Nanobody design against a PaaI family thioesterase

The site on this PaaI family thioesterase from Alloalcanivorax posed a problem of mixed chemistry. Its strands carried aliphatic side chains and threonines beside a glutamate and lysines, and its loops added arginines, so a binder had to cover nonpolar surface while accommodating nearby charges.

Target sequence: MGQFDRIAEMMTPPFLRLLGVETVSIESGRVVSRLPVREALHQQNGYVHAGAVGTLADHTAGAAAGTLLDDAHMPLTAEYKVNMLRPALGVALVCEATVLKAGRALTVAESEVFAEDEQGQRKLIAKATVTLAIVPVR

Starting nanobody sequence: EVQLVESGGGLVQPGGSLRLSCTASGMISRIIGTGWYRQAPGNQRELAATIFSAGGTLYADSVKGRFTISRDKNTVYLQMNSLKPEDTAVYYCHLGSLNKKYKLEEYWGQGTQVTVSS

Backbone model:
Amino acid sequence: MGQFDRIAEMMTPPFLRLLGVETVSIESGRVVSRLPVREALHQQNGYVHAGAVGTLADHTAGAAAGTLLDDAHMPLTAEYKVNMLRPALGVALVCEATVLKAGRALTVAESEVFAEDEQGQRKLIAKATVTLAIVPVR
Amino acid sequence: EVQLVESGGGLVQPGGSLRLSCTASGMISRIIGTGWYRQAPGNQRELAATIFSAGGTLYADSVKGRFTISRDKNTVYLQMNSLKPEDTAVYYCHLGSLNKKYKLEEYWGQGTQVTVSS
């Protein structure tokens, strides 16, 4: 498997496919993803549902952690916290996840989620800290 | 600085039991998880069991049903029943913590030998 083929596959589990998450880039310790907004992702006021924002942030951070692991190990989220900073309004959400600390048993990554408007301008709408346990692949 | 002190290792016959304990001392931020990793000769250090602060547990498939992890304040325990020669390893206590600025700290004990042999 190529260096990041495993991580690209990690970004396409059934739930991420249901949401429509796209991978933008994969680098060592850093993954960027994109979620085109469609009506099915809205909550009752027309913002992107916090669940979709949280899933995007969590999974992208897990992928970033995964880029630092061998194929015998995988990241499993132990906890994450998301701060919603602005309403999630735009044509897409873009998530930039970066590993902050890669320990032997735990990794901490940070996700920044931006809403992109029709002109391509981005605003930070959420920030997450994700703590991942490093476990053997089953 | 946090210090981890393990105890409870030793030599035991197959089918026997041991109880490991690990006590954390020092000033500890918010604990994310604590647990036990083991390393047999020639192998990498691998997860045996972890308990997270919210109470969820993870066990390696090889020990599930035989080992039980528990925590009481700053002490984590590993009850090891029905021990097999394959459980022979150095067992290391691990503690991960996260402060309010999300700085991760990981601490490891010095290890305690568990030997399962006739």
């Amino acid at each position: 498997m190529g260096q990041f083929d495993r991580i690209a596959e990690m970004m396409t589990p059934p739930f991420l496919r249901l949401l429509g998450v796209e991978t933008v880039s994969i680098e060592s310790g850093r993954v960027v993803s994109r979620l085109p907004v469609r009506e099915a992702l809205h909550q009752q006021n027309g913002y992107v549902h916090a669940g979709a924002v949280g899933t995007l942030a969590d999974h992208t951070a897990g992928a970033a952690a995964g880029t630092l692991l061998d194929d015998a190990h995988m990241p499993l989220t132990a906890e994450y916290k998301v701060n919603m900073l602005r309403p999630a309004l735009g044509v897409a959400l873009v998530c930039e996840a970066t590993v902050l600390k890669a320990g032997r048993a735990l990794t901490v990554a940070e996700s920044e989620v931006f809403a992109e408007d029709e002109q391509g301008q981005r605003k930070l709408i959420a920030k997450a800290t994700v703590t991942l346990a490093i476990v053997p692949v089953r | 600085e946090v210090q981890l002190v393990e105890s409870g290792g030793g030599l035991v016959q197959p089918g026997g039991s041991l109880r490991l304990s690990c006590t954390a001392s020092g000033m500890i931020s918010r604990i994310i998880g604590t647990g036990w990793y083991r390393q047999a000769p020639g192998n990498q250090r691998e997860l045996a069991a972890t308990i997270f602060s919210a109470g969820g547990t993870l066990y390696a498939d090889s020990v599930k049903g035989r080992f039980t992890i528990s925590r009481d304040k700053n002490t984590v325990y590993l009850q090891m029943n029905s021990l097999k020669p394959e459980d022979t390893a150095v067992y290391y206590c691990h503690l991960g913590s996260l402060n309010k600025k999300y700085k991760l700290e990981e601490y490891w004990g010095q290890g305690t030998q568990v030997t399962v042999s006739s």

Residues were numbered sequentially along each chain, without an antibody numbering scheme. Nothing was measured experimentally; all structures and binding effects were computational predictions.

1. The binder's I32, in CDR1, lay against target E79 and L106 and was replaced by arginine (I32R). The modelled interaction became far weaker, and the starting design remained the running best. No reliable pose emerged. Although arginine can pair with glutamate, its length and charge probably suited this partly nonpolar spot poorly.

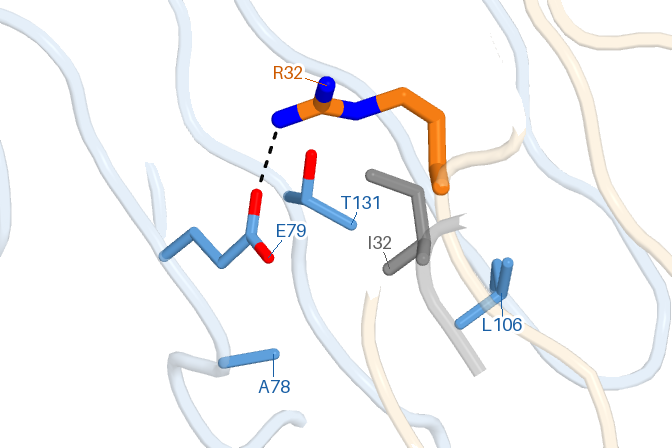
Binder I32R, with the old side chain gray, the new one orange, and target A78, E79, L106 and T131 blue. The close-ups each come from a single predicted structure, whose polar contacts are dashed; the text counts only contacts that most of the models share.

2. L98V shortened a CDR3 leucine that only grazed target E79, V108 and T131. This candidate was predicted to bind more tightly and became the running best. The valine still brushed target V108 and T131, while binder I32 gained packing against target T131. The smaller side chain may have let its neighbours settle closer to the strands.

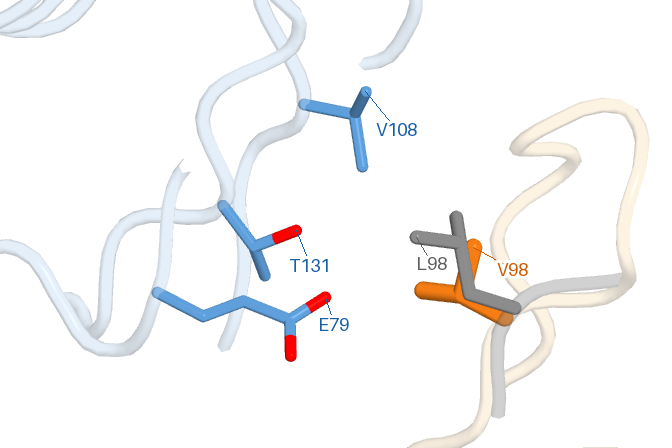
Binder L98V beside target E79, V108 and T131.

3. I32V, H94Y and Y102W were made together. Binder I32 had touched target E79, L106 and T131, while in CDR3, H94 met target A105 and Y102 met target T129. The modelled interaction got stronger, and all three were carried forward. V32 and Y94 kept the same partners, whereas W102 spread across target E79, K81, T129 and V130. Binder R45 also gained a backbone hydrogen bond with target R104. The broader indole ring plausibly helped, but its contribution was not isolated.

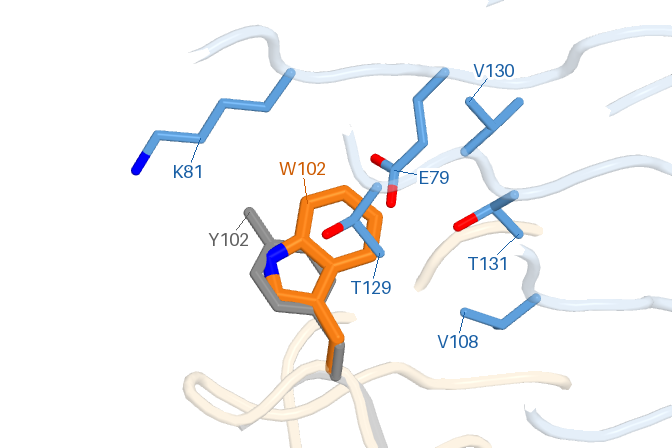
Binder Y102W with target E79, K81, T129 and V130.

4. W102F reduced that indole to a phenyl ring. Alongside it, E106H replaced a CDR3 glutamate that rested on target G103 and A105 and hydrogen-bonded to the backbone of target R104, A105 and L106. Predicted binding was much weaker, and the running best stood. No pose could be assigned with confidence. Histidine probably could not reproduce the carboxylate's hold on the loop, although either replacement could have been responsible.

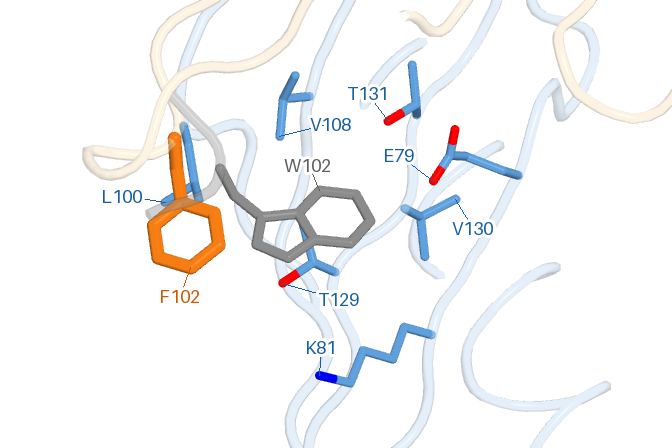
Binder W102F near target E79, K81, T129 and V130.

5. In CDR3, L104D put an acid in place of a leucine nestled against target K101 and L106. The candidate was predicted to bind far more weakly and was dropped. It gave no dependable pose. The leucine had probably used the hydrocarbon stem of the target lysine as a packing surface, which a short, charged aspartate would cover poorly.

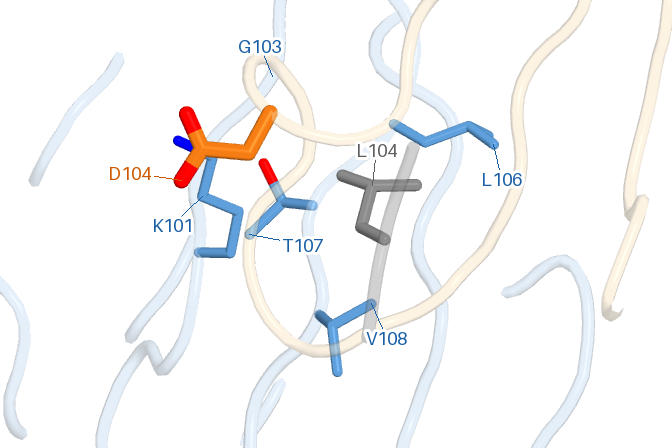
Binder L104D, laid onto the earlier design's pose, with target K101, L106 and V108.

6. R30N and E106W replaced two charged binder residues: R30 in CDR1, which formed a salt bridge with target E79, and E106, which held the backbone of target R104 to L106. The modelled interaction weakened sharply, so neither was kept. The binder's placement was uncertain. Asparagine lacks the charge for a salt bridge and tryptophan cannot accept hydrogen bonds as a carboxylate does, so both changes may have mattered.

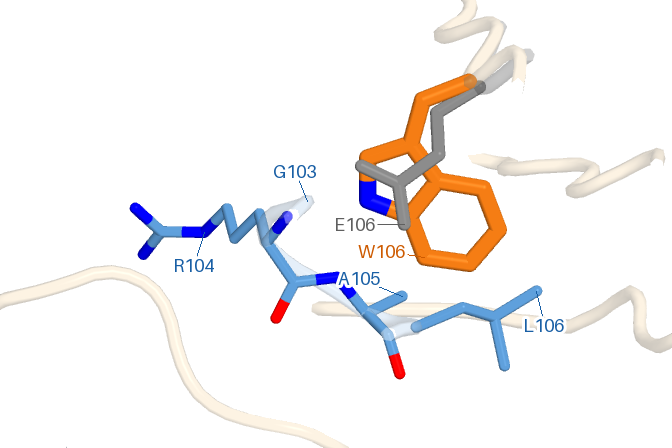
Binder E106W, superimposed on the earlier design's pose, with target G103, R104, A105 and L106.

7. L58R introduced a charge in CDR2, where the leucine had contacted target L76. This candidate was predicted to bind much more weakly than the running best and was set aside. The arginine reached target V135 and hydrogen-bonded to the backbone of target P136, while binder R45 lost its bond with target R104. The new hydrogen bond perhaps could not repay the cost of bringing a charge onto a nonpolar patch near target R138.

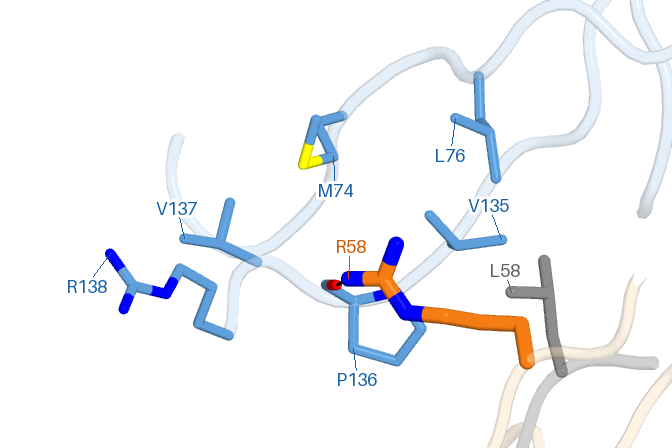
Binder L58R among target L76, V135, P136 and R138.

8. G33A and L58F changed a CDR1 glycine with no steady target contact and the same leucine that lay on target L76. Tighter binding was predicted, making this the running best. A33 grazed target L106, and F58 packed against target V135, P136 and R138. Binder F52 gained contact with target L76, and binder Y59 a backbone hydrogen bond with target R138. Binder R45 lost its bond, and binder E106 its packing on target A105. An uncharged ring seemed to suit the valine and proline surface, though the alanine may also have contributed.

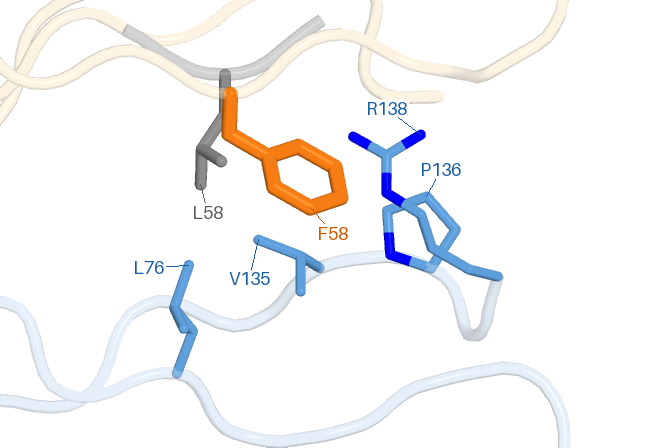
Binder L58F with target L76, V135, P136 and R138.

9. Y59P was paired with K103R. In CDR2, Y59 made the backbone hydrogen bond with target R138, while K103 in CDR3 had no lasting target contact. The modelled interaction stayed about the same, and the running best was retained. P59 kept the bond and R103 found no partner. Packing was lost between binder V32, L47 and F58 and target E79, V135 and P136, respectively, and the contacts did not explain why this cost so little.

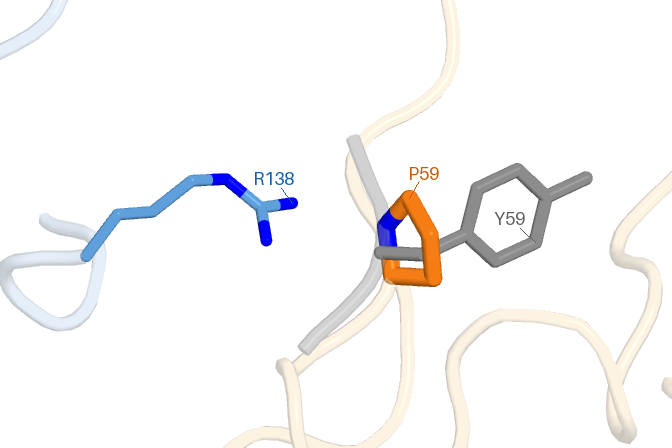
Binder Y59P beside target R138.

10. Y59P alone replaced the tyrosine that bonded with target R138. Predicted binding was essentially unchanged, and the proline was not adopted. The backbone hydrogen bond survived, although binder L47 again left target V135 and binder F58 left target P136. The bond apparently did not require the tyrosine ring.

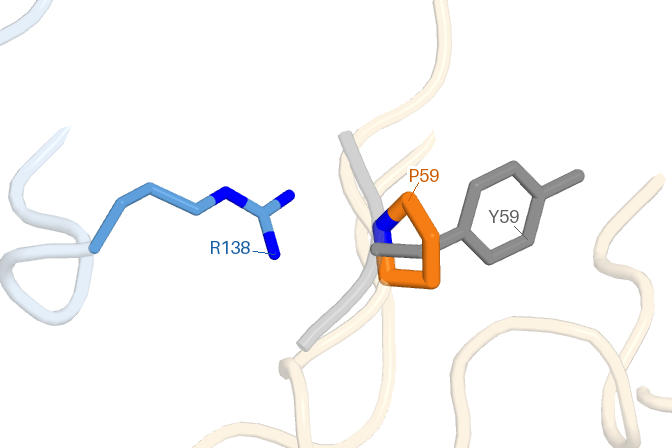
The single binder replacement Y59P, with target R138.

11. K101D reversed the charge of the binder's K101, which had no steady target partner, and W102M replaced the indole then lying on target K81 and T129. The candidate was predicted to bind about as tightly as the running best, which stayed in place. D101 made no stable contact, and M102 packed against target V108 and T129. A flexible nonpolar chain seemed able to stand in for the ring by covering a neighbouring patch.

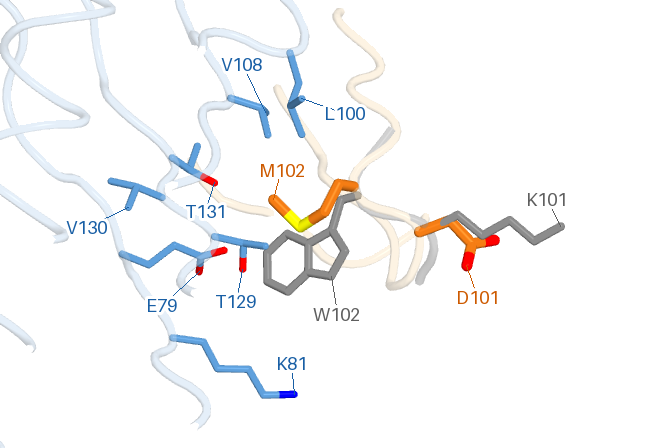
Binder W102M and K101D, with target K81, V108 and T129.

12. A33L, F58H and Y94L were combined. Binder A33 had grazed target L106, F58 had covered target V135, P136 and R138, and Y94 had met target A105. The modelled interaction got weaker, and the set was discarded. L33 packed against target L106 and L94 kept target A105, but H58 touched only target V135. Binder R45 regained its backbone bond, while binder Y59 lost its own, and binder V32 and Y37 lost some packing. Reduced coverage by the more polar histidine, or crowding by L33, could have accounted for the decline.

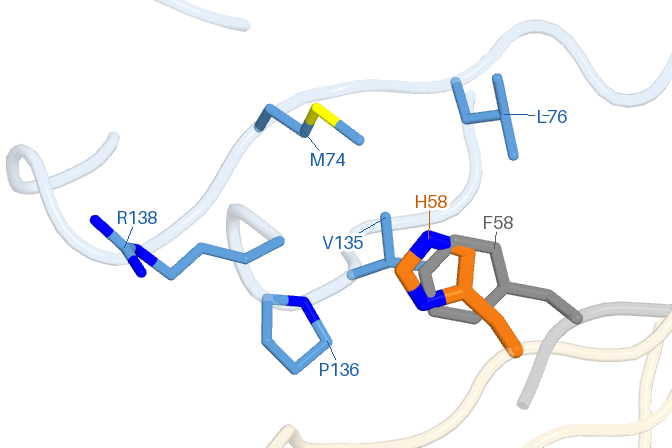
Binder F58H near target L76, V135, P136 and R138.

13. F52I, Y59F and G96A altered the CDR2 ring covering target L76, A78 and A133, the tyrosine bonded with target R138, and a CDR3 glycine just reaching target L106. Predicted binding fell steeply, leaving the running best unchanged. I52 lost target A78, F59 lost the bond and only skimmed target P136, and A96 pressed against target L106. Among other shifts, binder Y37 moved from target A105 to R104. The binder may have been seated differently, but no single replacement could be blamed.

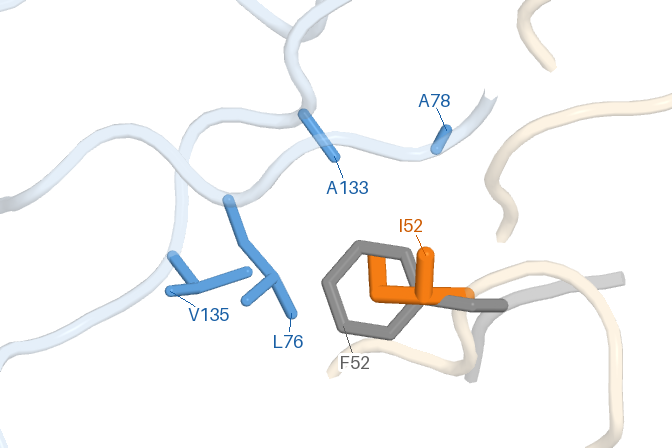
Binder F52I, with the old binder laid onto the new pose, beside target L76, A78, A133 and V135.

14. R30P removed the arginine paired with target E79, and L104V shortened the leucine on target K101 and L106. A far weaker modelled interaction followed, and neither was carried forward. P30 had no steady contact, whereas V104 kept both partners. Binder V98 gained packing on target V108, but binder V32, Y37 and W102 lost target E79, A105 and K81, respectively. Loss of the salt bridge was a likely cause, though proline's rigidity or valine's shorter reach could have added to it.

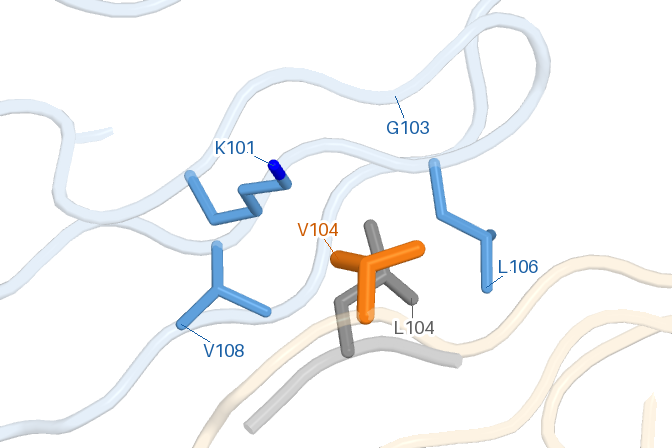
Binder L104V with target K101, G103, L106 and V108.

15. Y59P, K101D and W102M brought together earlier replacements of the tyrosine bonded with target R138, the unengaged binder lysine, and the tryptophan on target K81 and T129. Predicted binding held roughly level, so the running best was kept. P59 preserved the backbone bond, D101 stayed free, and M102 lay on target V108 and T129, while binder F58 lost target P136. Replacements tolerated separately thus appeared tolerable together.

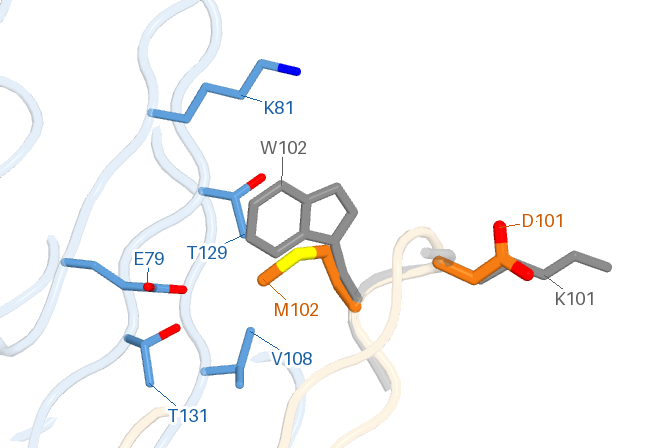
Binder W102M and K101D beside target E79, K81, V108 and T129.

16. Y94R, G96R and L104Y changed three CDR3 residues: Y94 on target A105, G96 at the edge of target L106, and L104 on target K101 and L106. The candidate was predicted to bind far more weakly and was not retained. There was no trustworthy pose to inspect. Two long, positive side chains and a bulky ring probably crowded a nonpolar area already bordered by target K101 and R104.

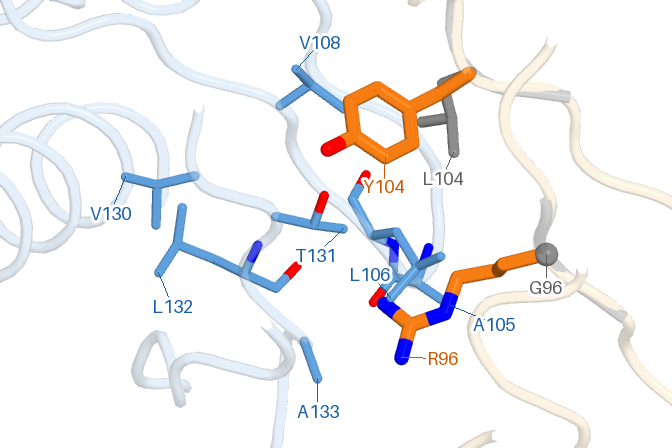
Binder L104Y and G96R, laid onto the earlier design's pose, with target A105, L106, V108 and T131.

Candidate 8 was the best design overall. It carried I32V, G33A, L58F, H94Y, L98V and Y102W, had a confidently modelled interface, and was predicted to bind far more tightly than the starting nanobody.

Final sequence: EVQLVESGGGLVQPGGSLRLSCTASGMISRIVATGWYRQAPGNQRELAATIFSAGGTFYADSVKGRFTISRDKNTVYLQMNSLKPEDTAVYYCYLGSVNKKWKLEEYWGQGTQVTVSS

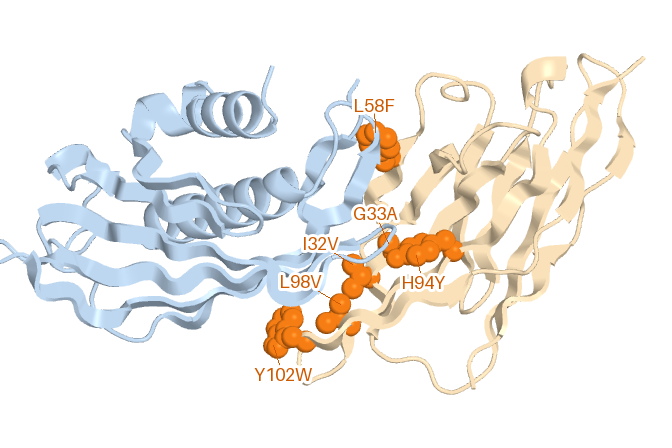
The whole final complex, with the target pale blue, the binder pale orange, and side chains that differed from the start as orange spheres.

The predictions favored a binder with nonpolar packing framed by specific polar contacts. Binder R30 paired with target E79, and binder E106 hydrogen-bonded to the backbone of target R104 to L106. Every candidate replacing either had much weaker predicted binding, although each carried another replacement too. Binder Y59 made a backbone bond with target R138 that proline also supported, and binder D61, never varied, formed a salt bridge with the same arginine.

For packing, the predictions favored aromatic rings at binder 52 and 58, over target L76, A78, A133, V135 and P136, and leucine at binder 104, against target K101 and L106. Binder 102 accepted tryptophan or methionine over target T129, and binder Y94 covered target A105. Compact residues suited the middle of the interface: valines at binder 32 and 98, alanine at 33 and glycine at 96. The clearest thing to avoid was charge at a packing position, since I32R, L58R and L104D each greatly weakened the modelled interaction on its own, even where an opposite target charge lay nearby.